# Nanobody edits against a Synergistaceae nucleoid-associated protein

The target was nucleoid-associated protein GXZ13_02155 from a Synergistaceae bacterium.

Target sequence: MKMDKLLKQAKILQEQMDKMQKELSQKIIIGEAGGGMVKIEMNGNGEALSVSISPEVVNSDDIEMLEDLVLAALKDAILKKEDISNKNINSISQNFGDLPNWI

Starting nanobody, numbered sequentially along the chain: QVQLVESGGGLVQAGGSLRLSCAASGFTGDVWRMEWYRQAPGKEREGGDKIASAGHGTRYADSVKGRFTISRDNAKNTVYLQMNSLKPEDTAVYYCNVKIPIEENIFESYWGQGTQVTVSA

Backbone model:
């Protein structure tokens, strides 16, 4: 009874996590900086998909500005991805209550 | 529910032309970006190779530049891929992808089922 119930609950949780991964991979997030001059595309699982850089910020005499914009765009994308991820994790947690109370 | 219907694939001799289309329906609002991908036989790559995009800039993969043209008809929510000067190397399943906004800078991605293009020598 207890072992069989634990195995069934673990399978249900694994299936919900797999479904969440699929749903998150379909979410596309754009992080940006410099008014959109640097954009980073990421999915909800945190996979980087593309980078877009306006030629206006490409200047060999000021690489630091480009580096700062890329970092800012990446941080923006990561914050949005973390917010989406946290909402999905909280939804799963609410389906099982707090952390599983296994006896 | 979002549906993408690809059409226009088939068998064509090298040097020939085909026009693919992808009609998107089952949603409200605008398509933000439309893309074409292809998966060649025996080459396994996650999601295939992106070969053209339209919607926020038009871009082509080097392998198709000058031969393929992406266009869109916003009234019909349809994207087209005009393929000219086809080569046996273009043989692949061609997939349409659309990105639909759900929030600012957040989109949902949808894929078609694919259409076969075969280019004989």
């Amino acid at each position: 009874m207890k072992m069989d119930k634990l195995l069934k609950q673990a399978k249900i949780l694994q299936e919900q996590m797999d479904k969440m991964q699929k749903e998150l991979s379909q979410k596309i997030i754009i992080g940006e900086a410099g008014g959109g001059m640097v954009k980073i595309e990421m999915n909800g699982n945190g996979e980087a998909l593309s980078v877009s850089i306006s030629p206006e910020v490409v200047n060999s005499d000021d690489i630091e500005m480009l580096e700062d914009l890329v970092l800012a765009a990446l941080k923006d994308a990561i914050l949005k991805k973390e917010d989406i991820s946290n909402k999905n994790i909280n939804s799963i947690s609410q389906n099982f209550g707090d952390l599983p109370n296994w006896i | 529910q979002v549906q993408l219907v690809e059409s226009g694939g088939g068998l064509v001799q090298a040097g020939g032309s085909l026009r693919l289309s992808c009609a998107a329906s089952g949603f409200t609002g605008d398509v933000w970006r439309m893309e074409w991908y292809r998966q060649a036989p025996g080459k396994e790559r996650e999601g295939g190779d992106k070969i053209a995009s339209a919607g926020h800039g038009t871009r082509y993969a080097d392998s198709v530049k000058g031969r393929f043209t992406i266009s869109r008809d916003n009234a019909k929510n349809t994207v087209y891929l005009q393929m000219n000067s086809l080569k046996p190397e273009d043989t692949a399943v061609y997939y349409c992808n659309v990105k639909i906004p759900i929030e600012e800078n957040i989109f949902e991605s949808y894929w078609g089922q694919g259409t076969q293009v075969t280019v004989s020598a």

All structures and binding effects described here were computed rather than measured.

## CDR3 and the target's strand

Swapping in N105E and F107I gave a much weaker predicted binder. In the starting design, these CDR3 positions paired with a target strand through backbone hydrogen bonds. The binder's Asn105 bonded to and packed on target Ile30 and also hydrogen-bonded to Glu32, while its Phe107 bonded to Ile28 and covered both isoleucines. The mutant had no reliable pose, and neither edit could be blamed alone.

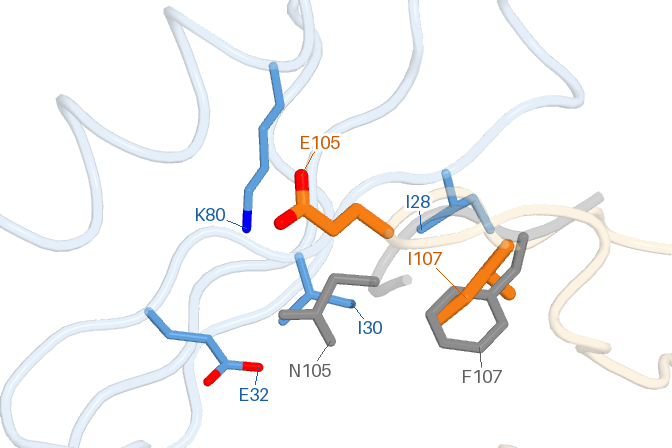
N105E and F107I near target Ile28, Ile30 and Glu32, with old side chains gray, new ones orange and target residues blue. Only one of the repeated predictions is pictured each time, with dashes for its possible hydrogen bonds; some don't hold up in repeat predictions, and the text doesn't count them.

Due to N105G, the modelled interaction was undermined. Glycine kept the backbone bond to target Ile30 but lost the packing there and the bond to Glu32. Although binder Ile106 gained contact with target Lys80, the asparagine side chain appeared to matter.

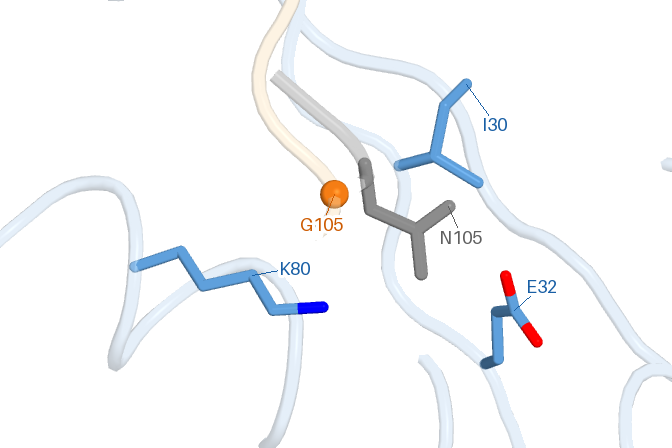
N105G beside target Ile30, Glu32 and Lys80.

Evaluating I106T with F107Y suggested poorer binding. Tyrosine preserved the phenylalanine's contacts, whereas threonine only grazed target Ile84, on which binder Ile106 had packed. Lost hydrophobic contact was a plausible cause, though the added tyrosine hydroxyl could also have carried a cost.

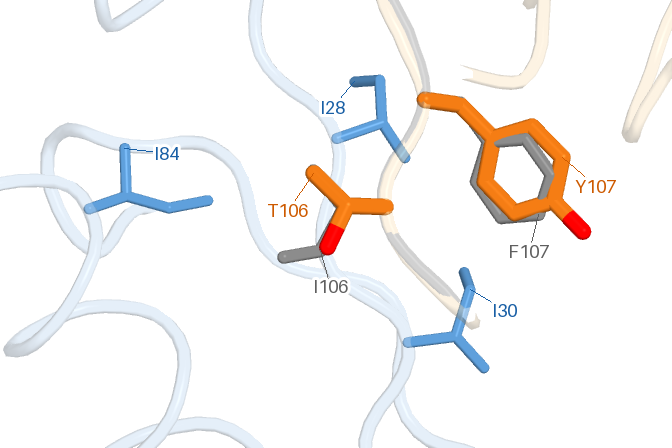
I106T and F107Y with target Ile28, Ile30 and Ile84.

Under I102W and E108S, the predicted interface became weaker. The tryptophan kept the isoleucine's packing on target Lys27 and also reached Ile84, while serine replaced the salt bridge between binder Glu108 and that lysine with a hydrogen bond. The two effects could not be separated.

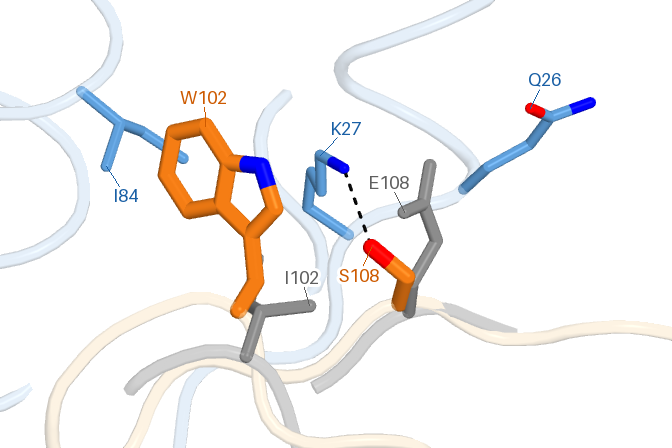
I102W and E108S near target Gln26, Lys27 and Ile84.

Per the model, N105L probably lowered affinity. Leucine resembles asparagine in size but lacks the amide that had bonded to target Glu32. No dependable pose emerged, so a need for polarity remained an inference.

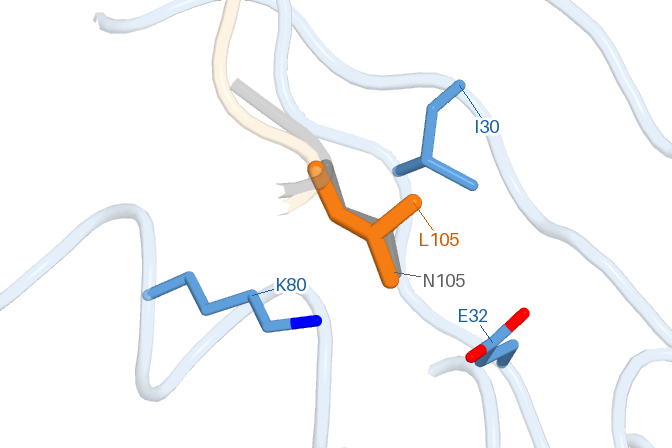
N105L with target Ile30, Glu32 and Lys80.

## The CDR3 stem and neighbouring strand positions

Owing to K99D, the modelled complex strengthened. The binder's Lys99 had packed on target Ile28, which the shorter aspartate scarcely reached, and binder Ser109 gained a hydrogen bond involving the backbone at target Gln26. Removing a charged chain from beside a hydrophobic residue may have helped, but the contacts gave no clear explanation. This mutant became the best design so far.

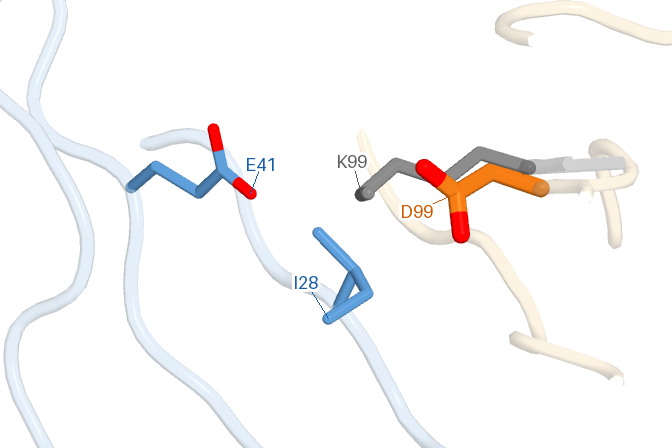
K99D with target Ile28 and Glu41.

Adding E108Q produced a stronger predicted binder. The salt bridge to target Lys27 gave way to a hydrogen bond and packing on that lysine, plus a bond to the backbone of target Gln26. Binder Trp111 also bonded to Gln26, while Ser109 lost its recently gained bond. An amide can donate as well as accept hydrogen bonds, which probably suited this site better than a carboxylate. The edit was carried forward with K99D.

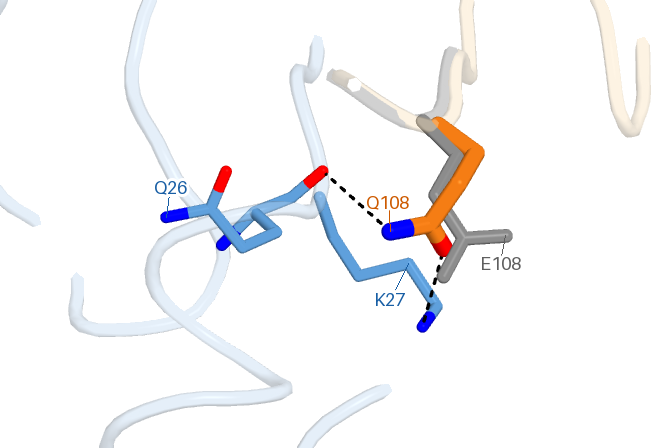
E108Q beside target Gln26 and Lys27.

Due to F107A, the computed interaction was severely undermined. Alanine retained the backbone bond to target Ile28 but no longer covered Ile28 and Ile30. The pose shifted, and binder Asn105 lost its hold on Ile30. The ring therefore seemed both to bury hydrophobic surface and to steady the strand pairing.

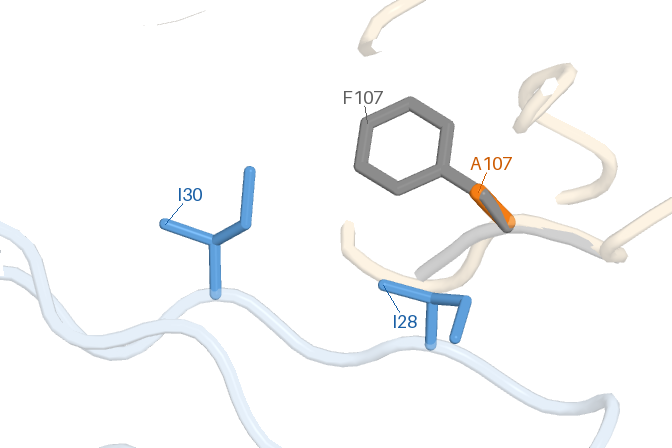
F107A over target Ile28 and Ile30.

Modelling N105V suggested far poorer binding, and no trustworthy pose was found. Valine cannot reproduce the asparagine's bond to target Glu32. Its branching next to the backbone may also have been awkward here, since leucine had cost less.

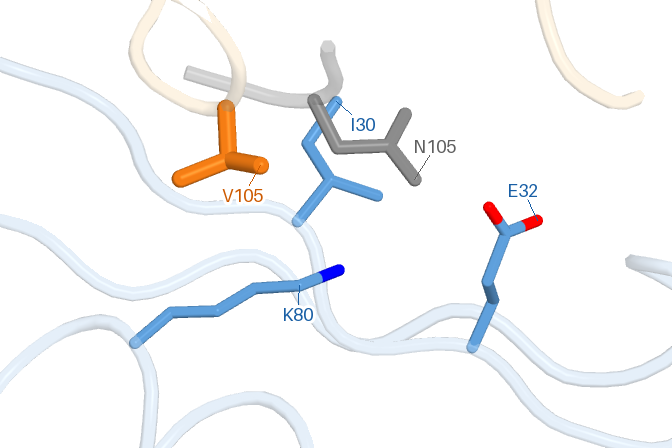
N105V near target Ile30, Glu32 and Lys80.

Under I102L and S109A, the predicted interface became stronger. Leucine packed on target Lys27 as isoleucine had. Alanine kept the serine's backbone bond and packing at target Gln26 but gave up contact with Ile28. The pose shifted and engaged the binder's framework: Tyr37 and Gln39 packed on target Trp102, and Gln39 hydrogen-bonded to target Asn101. These loop contacts may have explained the gain, though neither edit could claim it alone. Both joined the best design so far.

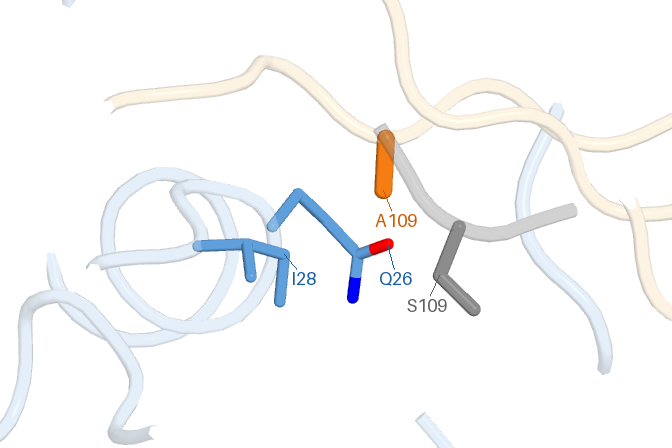
S109A beside target Gln26 and Ile28.

## The strand edge and the framework face

Per the model, D99E with F107K probably lowered affinity sharply. The binder's Asp99 had hardly contacted target Ile28, whereas its Phe107 had covered Ile28 and Ile30. A charged lysine would suit that hydrophobic patch poorly, but with two edits and no reliable pose, the cause stayed uncertain.

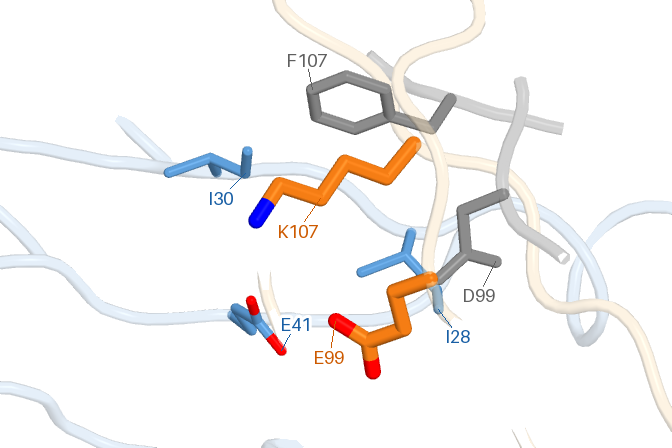
D99E and F107K near target Ile28, Ile30 and Glu41.

Owing to A109F, the modelled complex weakened greatly. Phenylalanine kept the alanine's contacts with target Gln26 and added packing on Ile28. However, the pose moved, and binder Tyr37 and Gln39 let go of the target loop. The ring's bulk apparently cost more at a distance than it gained locally.

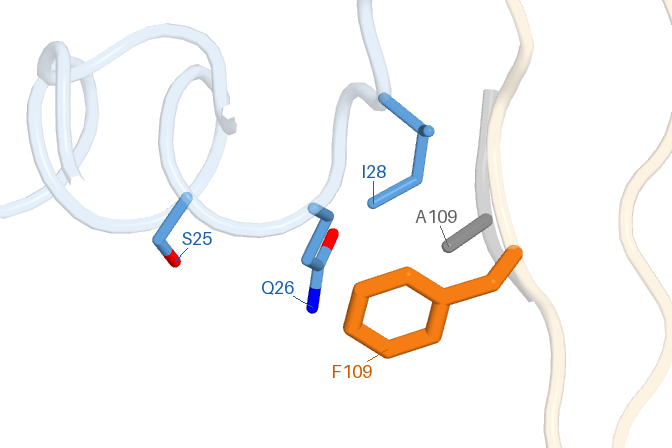
A109F with target Ser25, Gln26 and Ile28.

Swapping in G47R left a weaker predicted binder. The framework's Gly47 had just brushed target Trp102, and arginine found no stable target contact. The pose shifted and the same Tyr37 and Gln39 contacts disappeared, suggesting that a long, charged side chain disturbed the loop's seating.

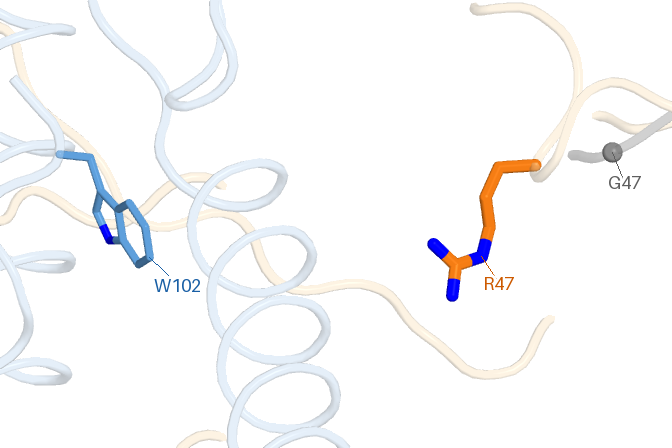
G47R near target Trp102.

Due to G48A and A109Y, the computed interaction was badly undermined. Binder Gly48 had lightly touched target Trp102, and binder Ala109 had paired with target Gln26. The mutant yielded no credible pose. Tyrosine may have repeated the phenylalanine's problem at 109, although the framework edit could have contributed.

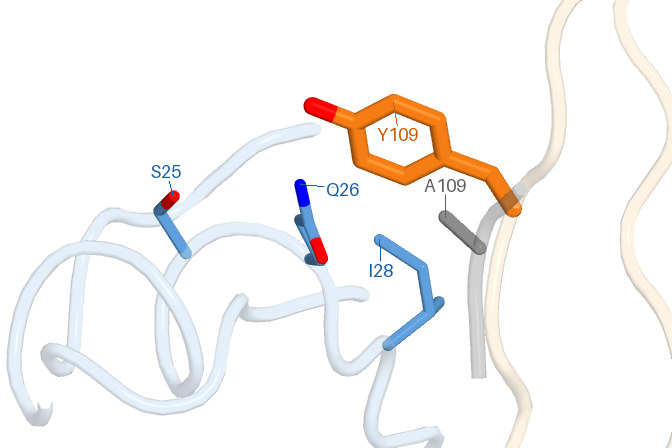
A109Y with target Ser25, Gln26 and Ile28.

## CDR3 between the target's strand and helix

Evaluating I106Y suggested much poorer binding. Tyrosine extended the isoleucine's packing on target Ile84 to Ile29 and Lys80. Meanwhile, binder Leu102 left target Lys27, binder Tyr95 left target Trp102, and binder Asp99 came close to the similarly charged target Glu41. The larger ring seemed to fit only at the expense of other sites.

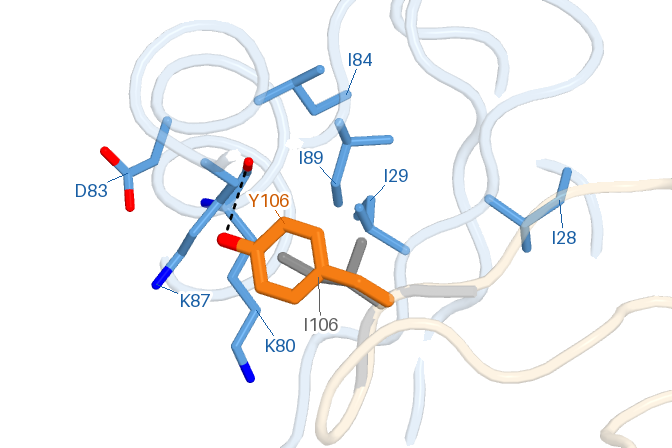
I106Y among target Ile29, Lys80, Ile84 and their neighbours.

Under the reversion Q108E, the predicted interface became far weaker. Glutamate restored the salt bridge to target Lys27 and still packed there, but lost the bond to the Gln26 backbone. The pose shifted, releasing the target loop from binder Tyr37 and Gln39. This supported the idea that the amide's hydrogen bonding was worth more than a charge pair.

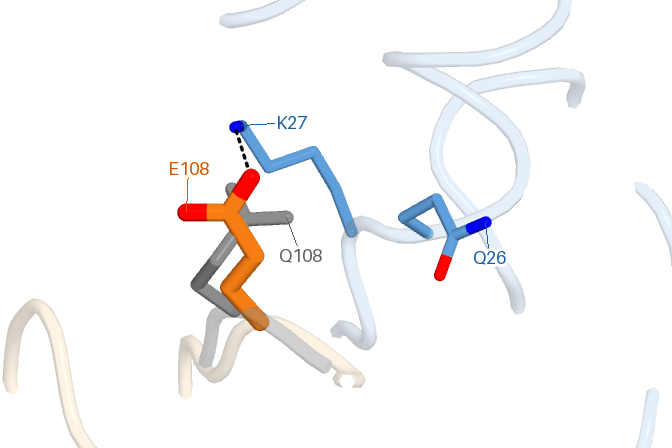
Q108E beside target Gln26 and Lys27.

Per the model, N105P probably lowered affinity. In the best design so far, binder Asn105 packed on target Lys80 in addition to its Ile30 and Glu32 contacts. Proline, which has no backbone NH to donate, kept only the Lys80 packing. New contacts from binder Trp32, Arg33 and His56 apparently did not compensate.

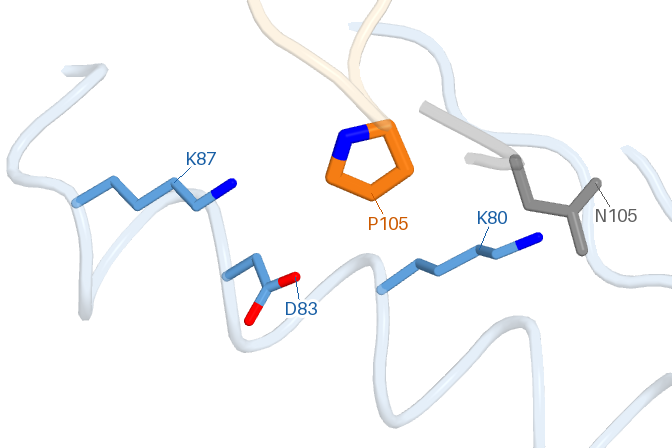
N105P near target Lys80, Asp83 and Lys87, with the old binder laid onto the new pose.

Owing to G48I and N105R, the modelled complex weakened greatly. Arginine kept the backbone bond to target Ile30 and formed salt bridges with Glu32 and Asp76, but lay close to the positive Lys80. Isoleucine lost the glycine's slight contact with target Trp102, the pose shifted, and binder Tyr37 and Gln39 again lost the loop. Either edit could have been responsible.

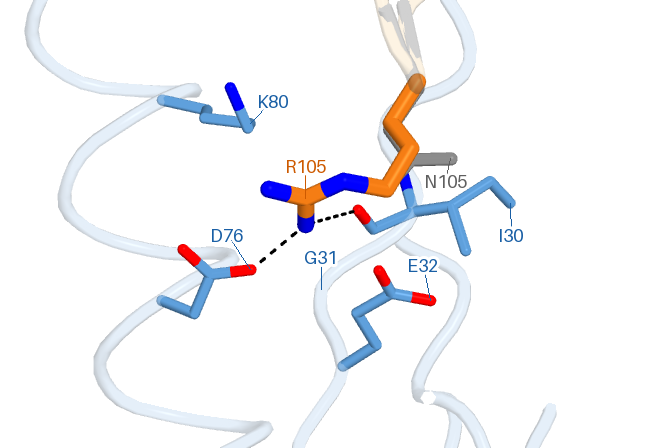
N105R with target Ile30, Glu32, Asp76 and Lys80.

## The assembled interface

The best design overall carried K99D, I102L, E108Q and S109A. It had a confidently modelled interface and was predicted to bind far better than the starting nanobody.

Final sequence: QVQLVESGGGLVQAGGSLRLSCAASGFTGDVWRMEWYRQAPGKEREGGDKIASAGHGTRYADSVKGRFTISRDNAKNTVYLQMNSLKPEDTAVYYCNVDIPLEENIFQAYWGQGTQVTVSA

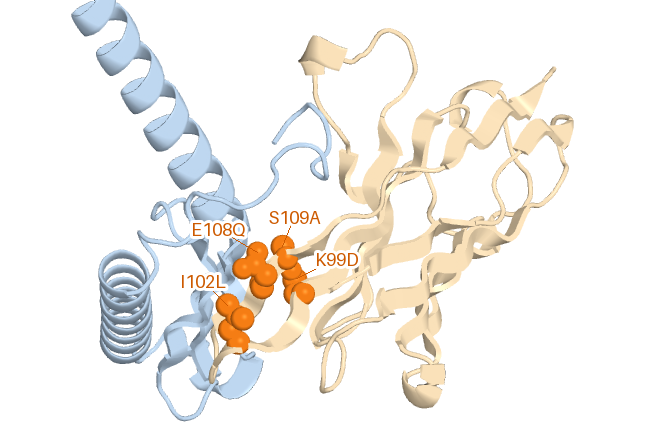
The final complex, with the target pale blue, the binder pale orange and side chains that differ from the start as orange spheres.

The predictions favored a CDR3 whose backbone at 105, 107 and 109 paired with target Ile30, Ile28 and Gln26. Along this stretch, the binder did best with the small polar Asn105 by target Glu32, the aliphatic Ile106 on Ile84, the aromatic Phe107 over the strand's isoleucines, the neutral Gln108 by Lys27, and the small Ala109. Aspartate was preferred to lysine at binder position 99, while the merits of Leu102 and Ala109 were seen only together.

The favored pose also held the target loop around Trp102 against binder Tyr37, Gln39, Tyr95 and Trp111, with glycines left at 47 and 48. In CDR1, binder Trp32 packed on target Ile30 and Arg33 paired with target Glu41, though neither was varied. The predictions argued against replacing the binder's Asn105, removing its ring at 107, placing large aromatics at 106 or 109, or restoring the negative charge at 108. Extra local packing or salt bridges did not pay when the framework lost its hold on the target loop.